# Remodelling an antibody against a retrotransposon gag domain

Our target is a retrotransposon gag domain-containing protein from Araneoidea.

Target sequence: MEIFNPPGVMNFSSGNVAESWKRWLQKFNNFLILSEKYRKPDATKIAMLLNFLGDEGVSIYKTFKFQENSETFPSVITKFEEYCILCKNVVFERFKFFSCSQQEGQSVDVYLTQLKTLAASCEFGDQEESLIRDRVVLGVHNRTL

Starting antibody Fv, numbered sequentially along each chain: VH: QVQLVQSGAEVKKPGSSVKVSCKASGGNFGRSSFSWVRQAPGQGLEWMGWINVYYNYINYAQKFQGRVIITADESSNTAYMELNSLKSEDTAVYYCAKLRDYDKKPYSTLEPRALDIWGQGTMVTVSS VL: DIVLTQTPLSLPVSLGDQASISCRSSQSLLDPDGDSRLHWYLQKPGQSPKLLIYKASNRASGVPDRFSGSGSGTDFTLKISRVEAEDLGVYFCSQTHNNVATTFGAGTKLELK

A model of the two together, with the target as the first chain:
């Protein structure tokens, strides 16, 4: 009977973090219903949310900015949703980067500029230059001509 | 445009249960929220509760706490309201209504909002 | 719970009259974002309610501009500049203030004299 189960671990690093957030929050909301906590004050529901999300969730929450007296359970959920959409966008930008090959007739300089542009949205961190370098080598070996 | 079509009228005995369906067409059911509102004959409107489908977030009116179960089935685009332990005073038309979307946030929000689109209503008669 | 008091409960009119319906809330309905979470519905005889005005003053899609809503906080008014036969029925105000149960006013019946 999954109705009484607390929500499991929320993985903010999953391949589809927005879908993971949706599923996790559905389980959290079911737990609130079963434990009769759904009518508790928003501050209590936010505290429960953060308790189940653990340290990673708390770290993300601390980055959120709220207008005075506008922190509610719905607004916190909206901030987490926005965060998870951004993470989904990073995965898609990385897919575009790793799928990008030199086109027929394209100079290496234009291809490199294209890769640098795509990499700017990928959050590769310290590895950005090495990943660009690797992709140039792999992408120019395409023998479509 | 979103349309809501509810299940047909029901006659029930006291102590029994009723489950009313609300099938949505058009729009995005999975990102929608739905309220249930009833109206006893000759009376005003009484809110029973609501569901946000995307997060399965449910809020019940205190009067119905413990007797009402609101659910949604994304595979059939149908919301449900089940009312248990029926009494004669539960005789009413039961409406489902879709909450208005936010203009600037395409994903669902958990804040209550105006009831934009209404179903045709389902008459439930509870009599001995 | 937030109590909504509508006045009048019955409003006899002639076609072409201006009509005005009041809704008073027991608590402020003003949200931090500056919106008042007060809405107006019309229920014609034998029909489902229909949204007319949301957030005090915004007309819903397809609602004629002879309907206007005003007010903020606790006192709200729905006006019909020129009543037509299709406007007859019961008008309800409703609130969706955060952290409280949704409630409705008792209704105002707009009817011919």
């Amino acid at each position: 009977m999954e109705i009484f189960n607390p929500p499991g671990v929320m993985n903010f690093s999953s391949g589809n973090v927005a879908e993971s957030w949706k599923r996790w929050l559905q389980k959290f909301n079911n737990f609130l219903i079963l434990s009769e906590k759904y009518r508790k004050p928003d501050a209590t529901k936010i505290a429960m949310l953060l308790n189940f999300l653990g340290d990673e969730g708390v770290s993300i929450y601390k980055t959120f900015k709220f207008q005075e007296n506008s922190e509610t359970f719905p607004s916190v959920i909206t901030k987490f949703e926005e965060y998870c959409i951004l993470c989904k966008n990073v995965v898609f930008e990385r897919f575009k980067f790793f799928s990008c090959s030199q086109q027929e007739g394209q100079s290496v300089d234009v291809y490199l500029t294209q890769l640098k542009t795509l990499a700017a949205s990928c959050e590769f961190g310290d590895q950005e230059e090495s990943l660009i370098r690797d992709r140039v080598v792999l992408g120019v070996h395409n023998r479509t001509l | 445009q979103v349309q809501l079509v509810q299940s047909g009228a029901e006659v029930k005995k006291p102590g029994s249960s009723v489950k009313v369906s609300c099938k949505a067409s058009g729009g995005n059911f999975g990102r929608s929220s739905f309220s249930w509102v009833r109206q006893a004959p000759g009376q005003g409107l009484e809110w029973m509760g609501w569901i946000n489908v995307y997060y399965n977030y449910i809020n019940y009116a205190q009067k119905f706490q413990g007797r009402v179960i609101i659910t949604a089935d994304e595979s059939s685009n149908t919301a449900y309201m089940e009312l248990n332990s029926l009494k004669s005073e539960d005789t009413a038309v039961y409406y489902c209504a879709k909450l208005r979307d936010y203009d600037k946030k395409p994903y669902s929000t958990l804040e209550p909002r105006a009831l934009d689109i209404w179903g045709q209503g389902t008459m439930v008669t509870v009599s001995s | 719970d937030i109590v909504l008091t509508q006045t009048p409960l019955s409003l006899p009119v002639s076609l072409g009259d201006q009509a005005s319906i009041s809704c008073r809330s027991s608590q402020s309905l003003l949200d931090p974002d500056g919106d008042s979470r007060l809405h107006w519905y019309l229920q014609k005889p034998g029909q489902s309610p229909k949204l007319l005005i949301y957030k005090a003053s915004n007309r819903a899609s397809g609602v004629p501009d002879r309907f206007s809503g005003s007010g903020s906080g606790t006192d709200f008014t729905l006006k019909i500049s020129r009543v037509e036969a299709e406007d007859l029925g019961v008008y309800f105000c409703s609130q969706t203030h955060n952290n409280v149960a949704t409630t409705f006013g008792a209704g105002t019946k707009l009817e011919l004299k």

Every structure and every effect on binding here is computed, not measured.

## 1. H:Tyr54Gln + H:Tyr55His

We begin with H:Tyr54Gln + H:Tyr55His, which gives a large predicted loss. H: and L: mark the antibody's heavy and light chains; target residues have no prefix.

In the starting CDR-H2, H:Tyr54 rests against Lys22 and has a backbone hydrogen bond to Gln26. H:Tyr55 hydrogen-bonds to Trp21 and Glu81 while nestling against Lys22, Leu25 and Ile77. Glutamine and histidine may be too small to fill these places, but the mutant cannot be positioned reliably, so that is an inference. The starting design remains our baseline.

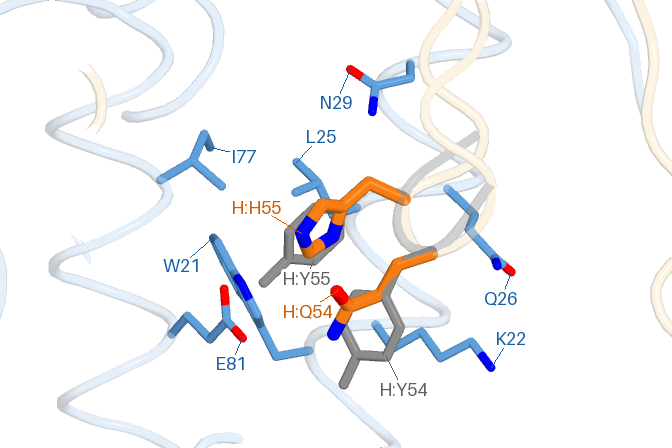
H:Tyr54Gln + H:Tyr55His overlaid on the baseline pose, with old side chains gray, new ones orange, and target residues, including Trp21, Lys22 and Glu81, blue. These views use one predicted model apiece and draw its polar contacts as dashes; the text goes by what most predictions agree on, which may be fewer bonds.

## 2. H:Tyr57Phe + H:Leu110Phe

Next comes H:Tyr57Phe + H:Leu110Phe, and it ranks far worse. In the baseline, H:Tyr57 meets Phe73, while H:Leu110 in CDR-H3 covers Pro74 and Ile77. Both replacements look conservative, yet no dependable binding mode emerges. The missing hydroxyl at H:57, the bulkier ring at H:110, or both could be responsible.

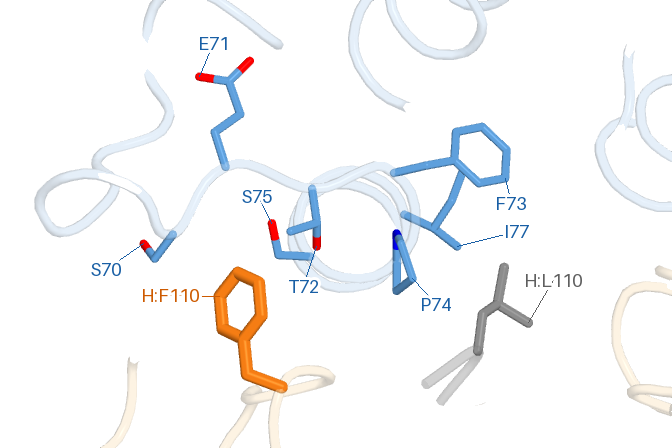
H:Leu110Phe superimposed on the baseline pose, beside Phe73, Pro74 and Ile77.

## 3. H:Tyr107Leu + L:Asn99His

H:Tyr107Leu + L:Asn99His is predicted to stabilize the complex. In CDR-H3, leucine keeps the tyrosine's contacts with Glu81 and Ile85 and adds Glu82, perhaps fitting the helix surface more snugly. In CDR-L3, asparagine only grazes Asp42, whereas histidine hydrogen-bonds to it and lies against Thr72 and Pro74.

Notice that histidine offers both a donor for a carboxylate and a flat face for packing. We cannot divide the credit between the replacements, and both enter the baseline.

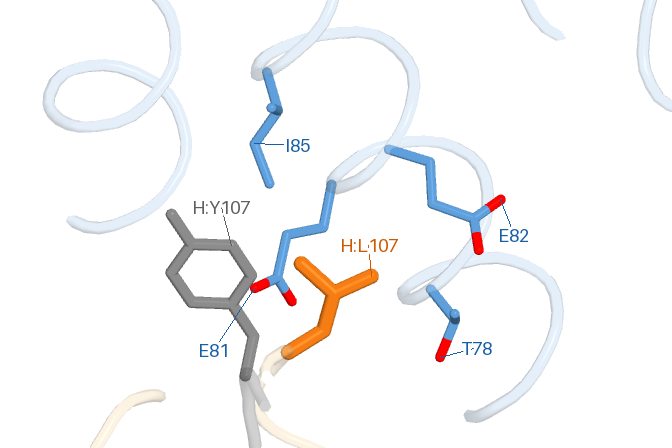
H:Tyr107Leu alongside Thr78, Glu81, Glu82 and Ile85.

## 4. H:Asn56Leu + L:Pro32Ser

Now take H:Asn56Leu + L:Pro32Ser, which the calculation disfavors. At H:56 in CDR-H2, a hydrogen bond to Asn30 gives way to packing against Gln26. In CDR-L1, proline sits against Gln67 and Ser70, which serine only brushes, and L:His99 also loses contact with Pro74. Either the lost hydrogen bond or the looser light-chain fit could explain this, and we keep the baseline.

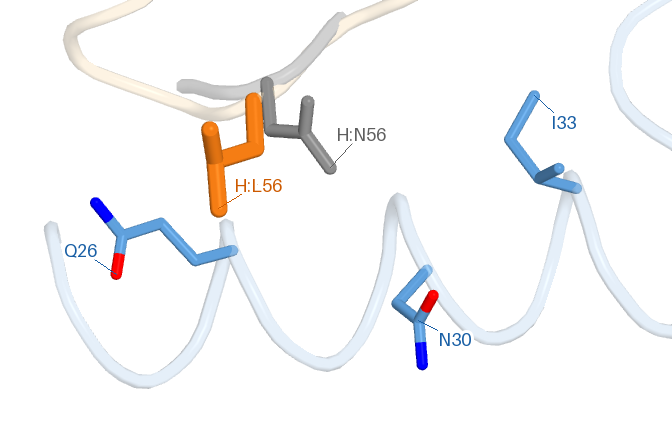
H:Asn56Leu with Gln26, Asn30 and Ile33.

## 5. H:Val53Leu + H:Leu110Lys

With H:Val53Leu + H:Leu110Lys, the predicted loss is large. H:Val53 in CDR-H2 makes only glancing contact with Gln26, but H:Leu110 now lies on a nonpolar patch of Phe73, Pro74 and Ile77. Placing lysine's charge there is plausibly costly. Still, the mutant's placement is uncertain, and the larger side chain at H:53 could also disturb its loop.

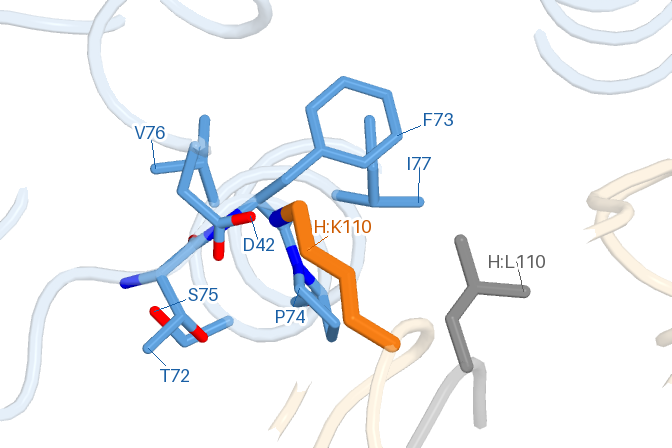
H:Leu110Lys laid over the baseline pose, near Phe73, Pro74 and Ile77.

## 6. H:Leu107Tyr + L:His99Pro

H:Leu107Tyr + L:His99Pro ranks worse than the baseline. The antibody settles into a different pose, where the restored tyrosine finds no lasting partner in place of leucine's Glu81, Glu82 and Ile85. Proline cannot donate histidine's hydrogen bond to Asp42, and it meets Ile33 and Tyr38 instead of Thr72 and Pro74. These differences may reflect the overall shift as much as the local chemistry, and neither replacement is kept.

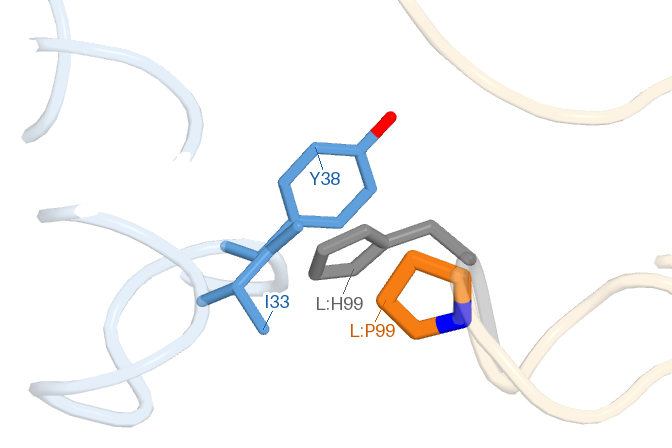
L:His99Pro near Ile33 and Tyr38, with the baseline antibody superimposed on the new pose.

## 7. H:Tyr55Arg + H:Ser108Asn

The calculation strongly disfavors H:Tyr55Arg + H:Ser108Asn. Both original residues hydrogen-bond to Glu81, with H:Ser108 in CDR-H3 doing so by a backbone interaction. You might expect arginine to suit that acidic partner, but no convincing complex forms in the model. Arginine may be a poor substitute for an aromatic ring beside Trp21 and Leu25, although the asparagine could contribute too.

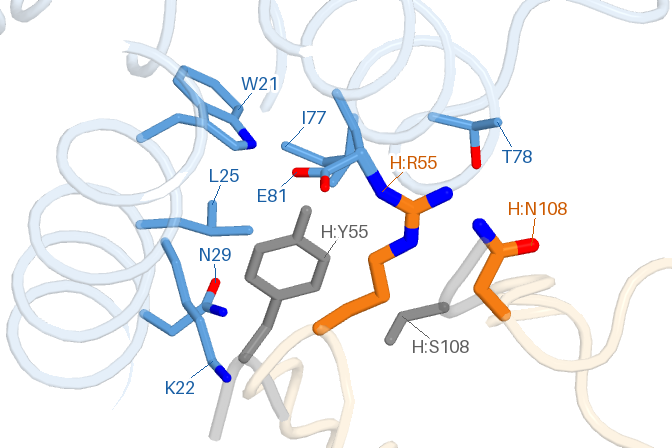
H:Tyr55Arg + H:Ser108Asn among Trp21, Leu25, Thr78 and Glu81.

## 8. H:Tyr57Met + H:Leu107Tyr

H:Tyr57Met + H:Leu107Tyr is predicted to destabilize the complex severely. In this baseline, H:Tyr57 lies against Asn29 and Phe73 and hydrogen-bonds to Lys45. Methionine has neither its ring nor its hydroxyl, and we simultaneously give up the leucine facing Glu81, Glu82 and Ile85. The resulting model is too uncertain to tell us where either new side chain goes.

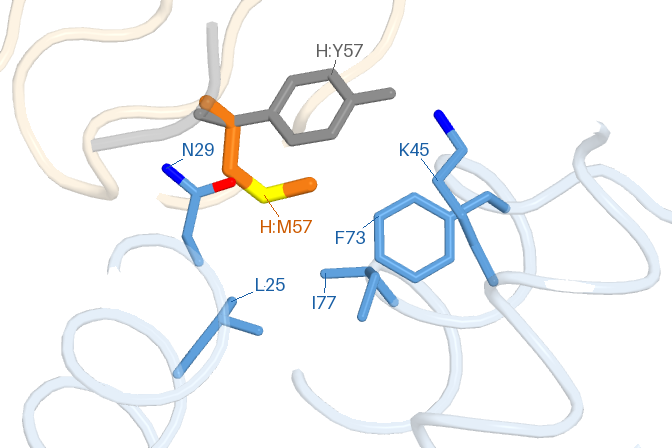
H:Tyr57Met in the vicinity of Asn29, Lys45 and Phe73.

## 9. H:Tyr54Arg + H:Tyr55Thr

Turning to H:Tyr54Arg + H:Tyr55Thr, we find that it ranks far worse. Arginine would bring a positive charge to where H:Tyr54 leans on Lys22. Threonine is probably too short to bridge Trp21 and Glu81 as H:Tyr55 does. Both explanations rest on the baseline structure, since the mutant has no well-defined placement.

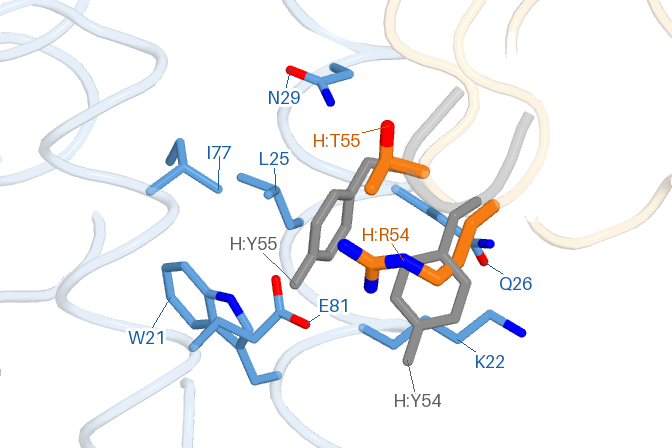
H:Tyr54Arg + H:Tyr55Thr mapped onto the baseline pose, with Trp21, Lys22 and Glu81.

## 10. H:Asn56Leu + L:Thr96Asp

H:Asn56Leu + L:Thr96Asp yields a predicted gain. Leucine again trades the hydrogen bond to Asn30 for packing against Gln26, while L:96 in CDR-L3 has no persistent target contact before or after. Elsewhere, H:Gln65 picks up Tyr38 and H:Leu107 lets go of Glu82.

Compare mutant 4, where the same leucine accompanies a predicted loss. The partner replacement evidently matters, though the contacts do not explain what aspartate contributes. Both replacements join the baseline.

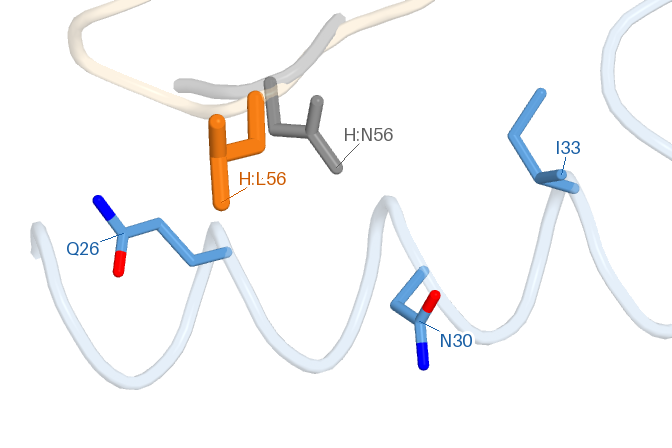
H:Asn56Leu beside Gln26, Asn30 and Ile33.

## 11. H:Tyr55Gly + H:Tyr57Asn

For H:Tyr55Gly + H:Tyr57Asn, we see a large predicted loss. Glycine removes the whole side chain that engages Trp21, Lys22, Leu25 and Glu81. Asparagine has much less reach than the tyrosine spanning Asn29, Lys45 and Phe73. No trustworthy binding geometry remains, which is consistent with stripping so much surface from CDR-H2.

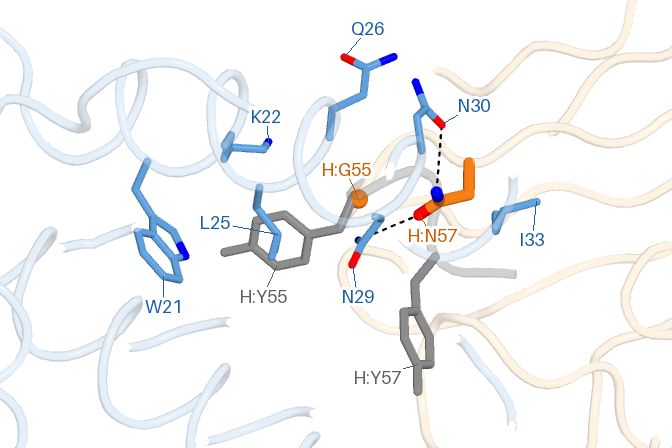
H:Tyr55Gly + H:Tyr57Asn shown with Trp21, Lys22, Leu25 and Asn29.

## 12. H:Tyr57Phe + L:Pro32Ser

H:Tyr57Phe + L:Pro32Ser is strongly disfavored by the calculation. Phenylalanine keeps the ring but lacks a hydroxyl to hydrogen-bond to Lys45. L:Pro32 now only skims Gln67, Asn69 and Ser70, though its rigidity may help shape the loop. As in mutant 2, the antibody cannot be placed with confidence. That casts suspicion on the missing hydroxyl, but neither mutant isolates it.

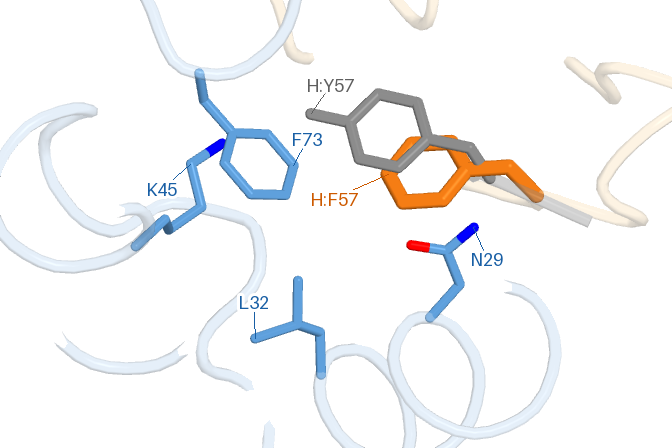
H:Tyr57Phe with Asn29, Leu32, Lys45 and Phe73.

## 13. H:Tyr54Glu + H:Pro106Lys

Consider H:Tyr54Glu + H:Pro106Lys, which ranks far worse. Glutamate could in principle pair with Lys22, but it sacrifices the ring that rests against that residue. H:Pro106 hardly reaches Glu82, and exchanging it for lysine may loosen CDR-H3. Complementary charges on paper are not enough here to produce a credible modelled complex.

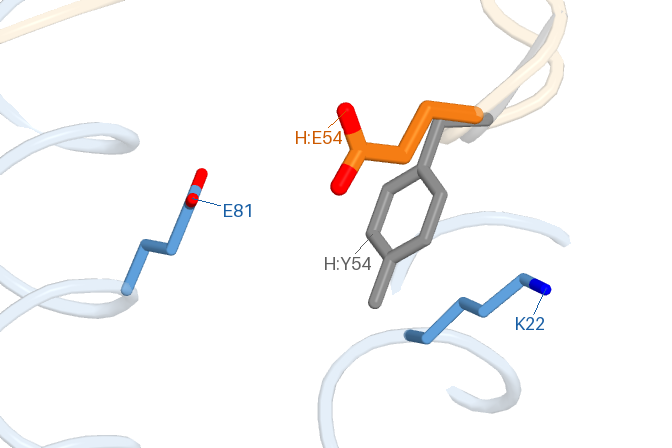
H:Tyr54Glu placed on the baseline pose, with Lys22 and Glu81.

## 14. H:Tyr57Met + L:Pro32His

H:Tyr57Met + L:Pro32His is predicted to destabilize the complex substantially. This time we can inspect the new contacts: methionine retains Phe73 but loses Asn29 and the hydrogen bond to Lys45. Histidine settles against Ser70, which proline only skims. Meanwhile H:Leu107 regains Glu82 and H:Leu110 loses Phe73. Nonpolar contact alone seems insufficient at H:57, although the light-chain replacement may share the blame.

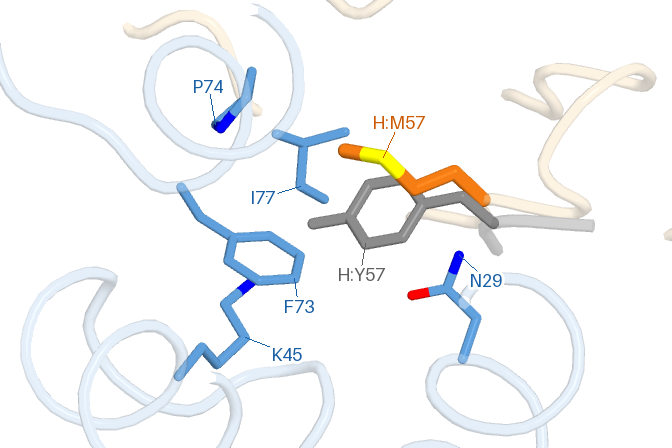
H:Tyr57Met near Asn29, Lys45, Phe73 and Pro74.

## 15. H:Gly30Ser + H:Asn59Val

H:Gly30Ser + H:Asn59Val is favored by the calculation. At H:59 in CDR-H2, asparagine scarcely meets Tyr38, whereas valine packs against it, a reasonable match of nonpolar side chain and aromatic ring. In the framework, H:Gln62 gains contact with Arg39, and H:Gln65 gains a hydrogen bond to Glu36. H:30 in CDR-H1 has no consistent target contact either way. Valine is thus the easier explanation, but serine could act indirectly, and we carry both forward.

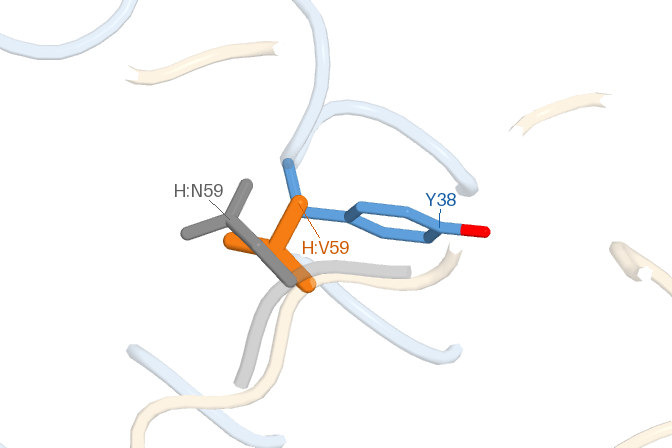
H:Asn59Val next to Tyr38.

## What the predictions favor

Mutant 15 is our best design. It ranks far better than the start, has a confidently modelled interface, and carries H:Gly30Ser + H:Asn56Leu + H:Asn59Val + H:Tyr107Leu + L:Thr96Asp + L:Asn99His.

Final sequence: VH: QVQLVQSGAEVKKPGSSVKVSCKASGGNFSRSSFSWVRQAPGQGLEWMGWINVYYLYIVYAQKFQGRVIITADESSNTAYMELNSLKSEDTAVYYCAKLRDYDKKPLSTLEPRALDIWGQGTMVTVSS VL: DIVLTQTPLSLPVSLGDQASISCRSSQSLLDPDGDSRLHWYLQKPGQSPKLLIYKASNRASGVPDRFSGSGSGTDFTLKISRVEAEDLGVYFCSQDHNHVATTFGAGTKLELK

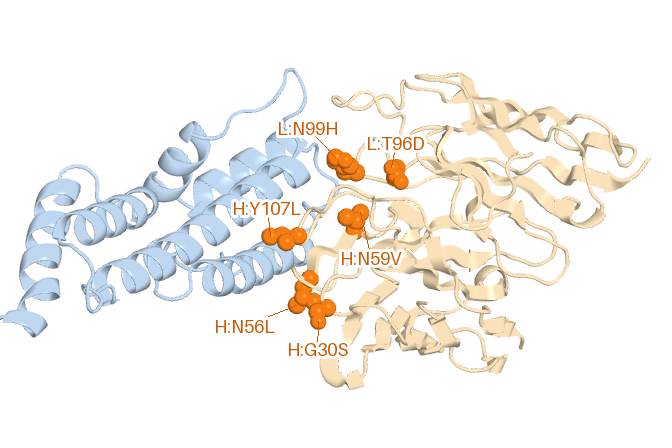
The whole final complex, with the target pale blue, the antibody pale orange, and side chains that differ from the start as orange spheres.

So what does this target want? Because replacements come in pairs, our preferences for single positions are inferences. The predictions favor an aromatic core in CDR-H2: H:Tyr54 against Lys22, H:Tyr55 bridging Trp21 and Glu81, and H:Tyr57 linking Phe73 with Lys45. Beside that core, they favor aliphatic side chains: H:Leu110 on Phe73, Pro74 and Ile77, H:Leu107 on Glu81 and Ile85, and H:Val59 on Tyr38. Leucine is accommodated at H:56, and histidine at L:99 supplies a donor for Asp42 and a ring for Thr72 and Pro74.

Avoid replacing the core tyrosines, even with a similar ring or a seemingly complementary charge, and avoid charge or extra bulk at H:110. Every mutant that makes such a change shows a large predicted loss. The predicted gains come from keeping that core and refining the fit around it.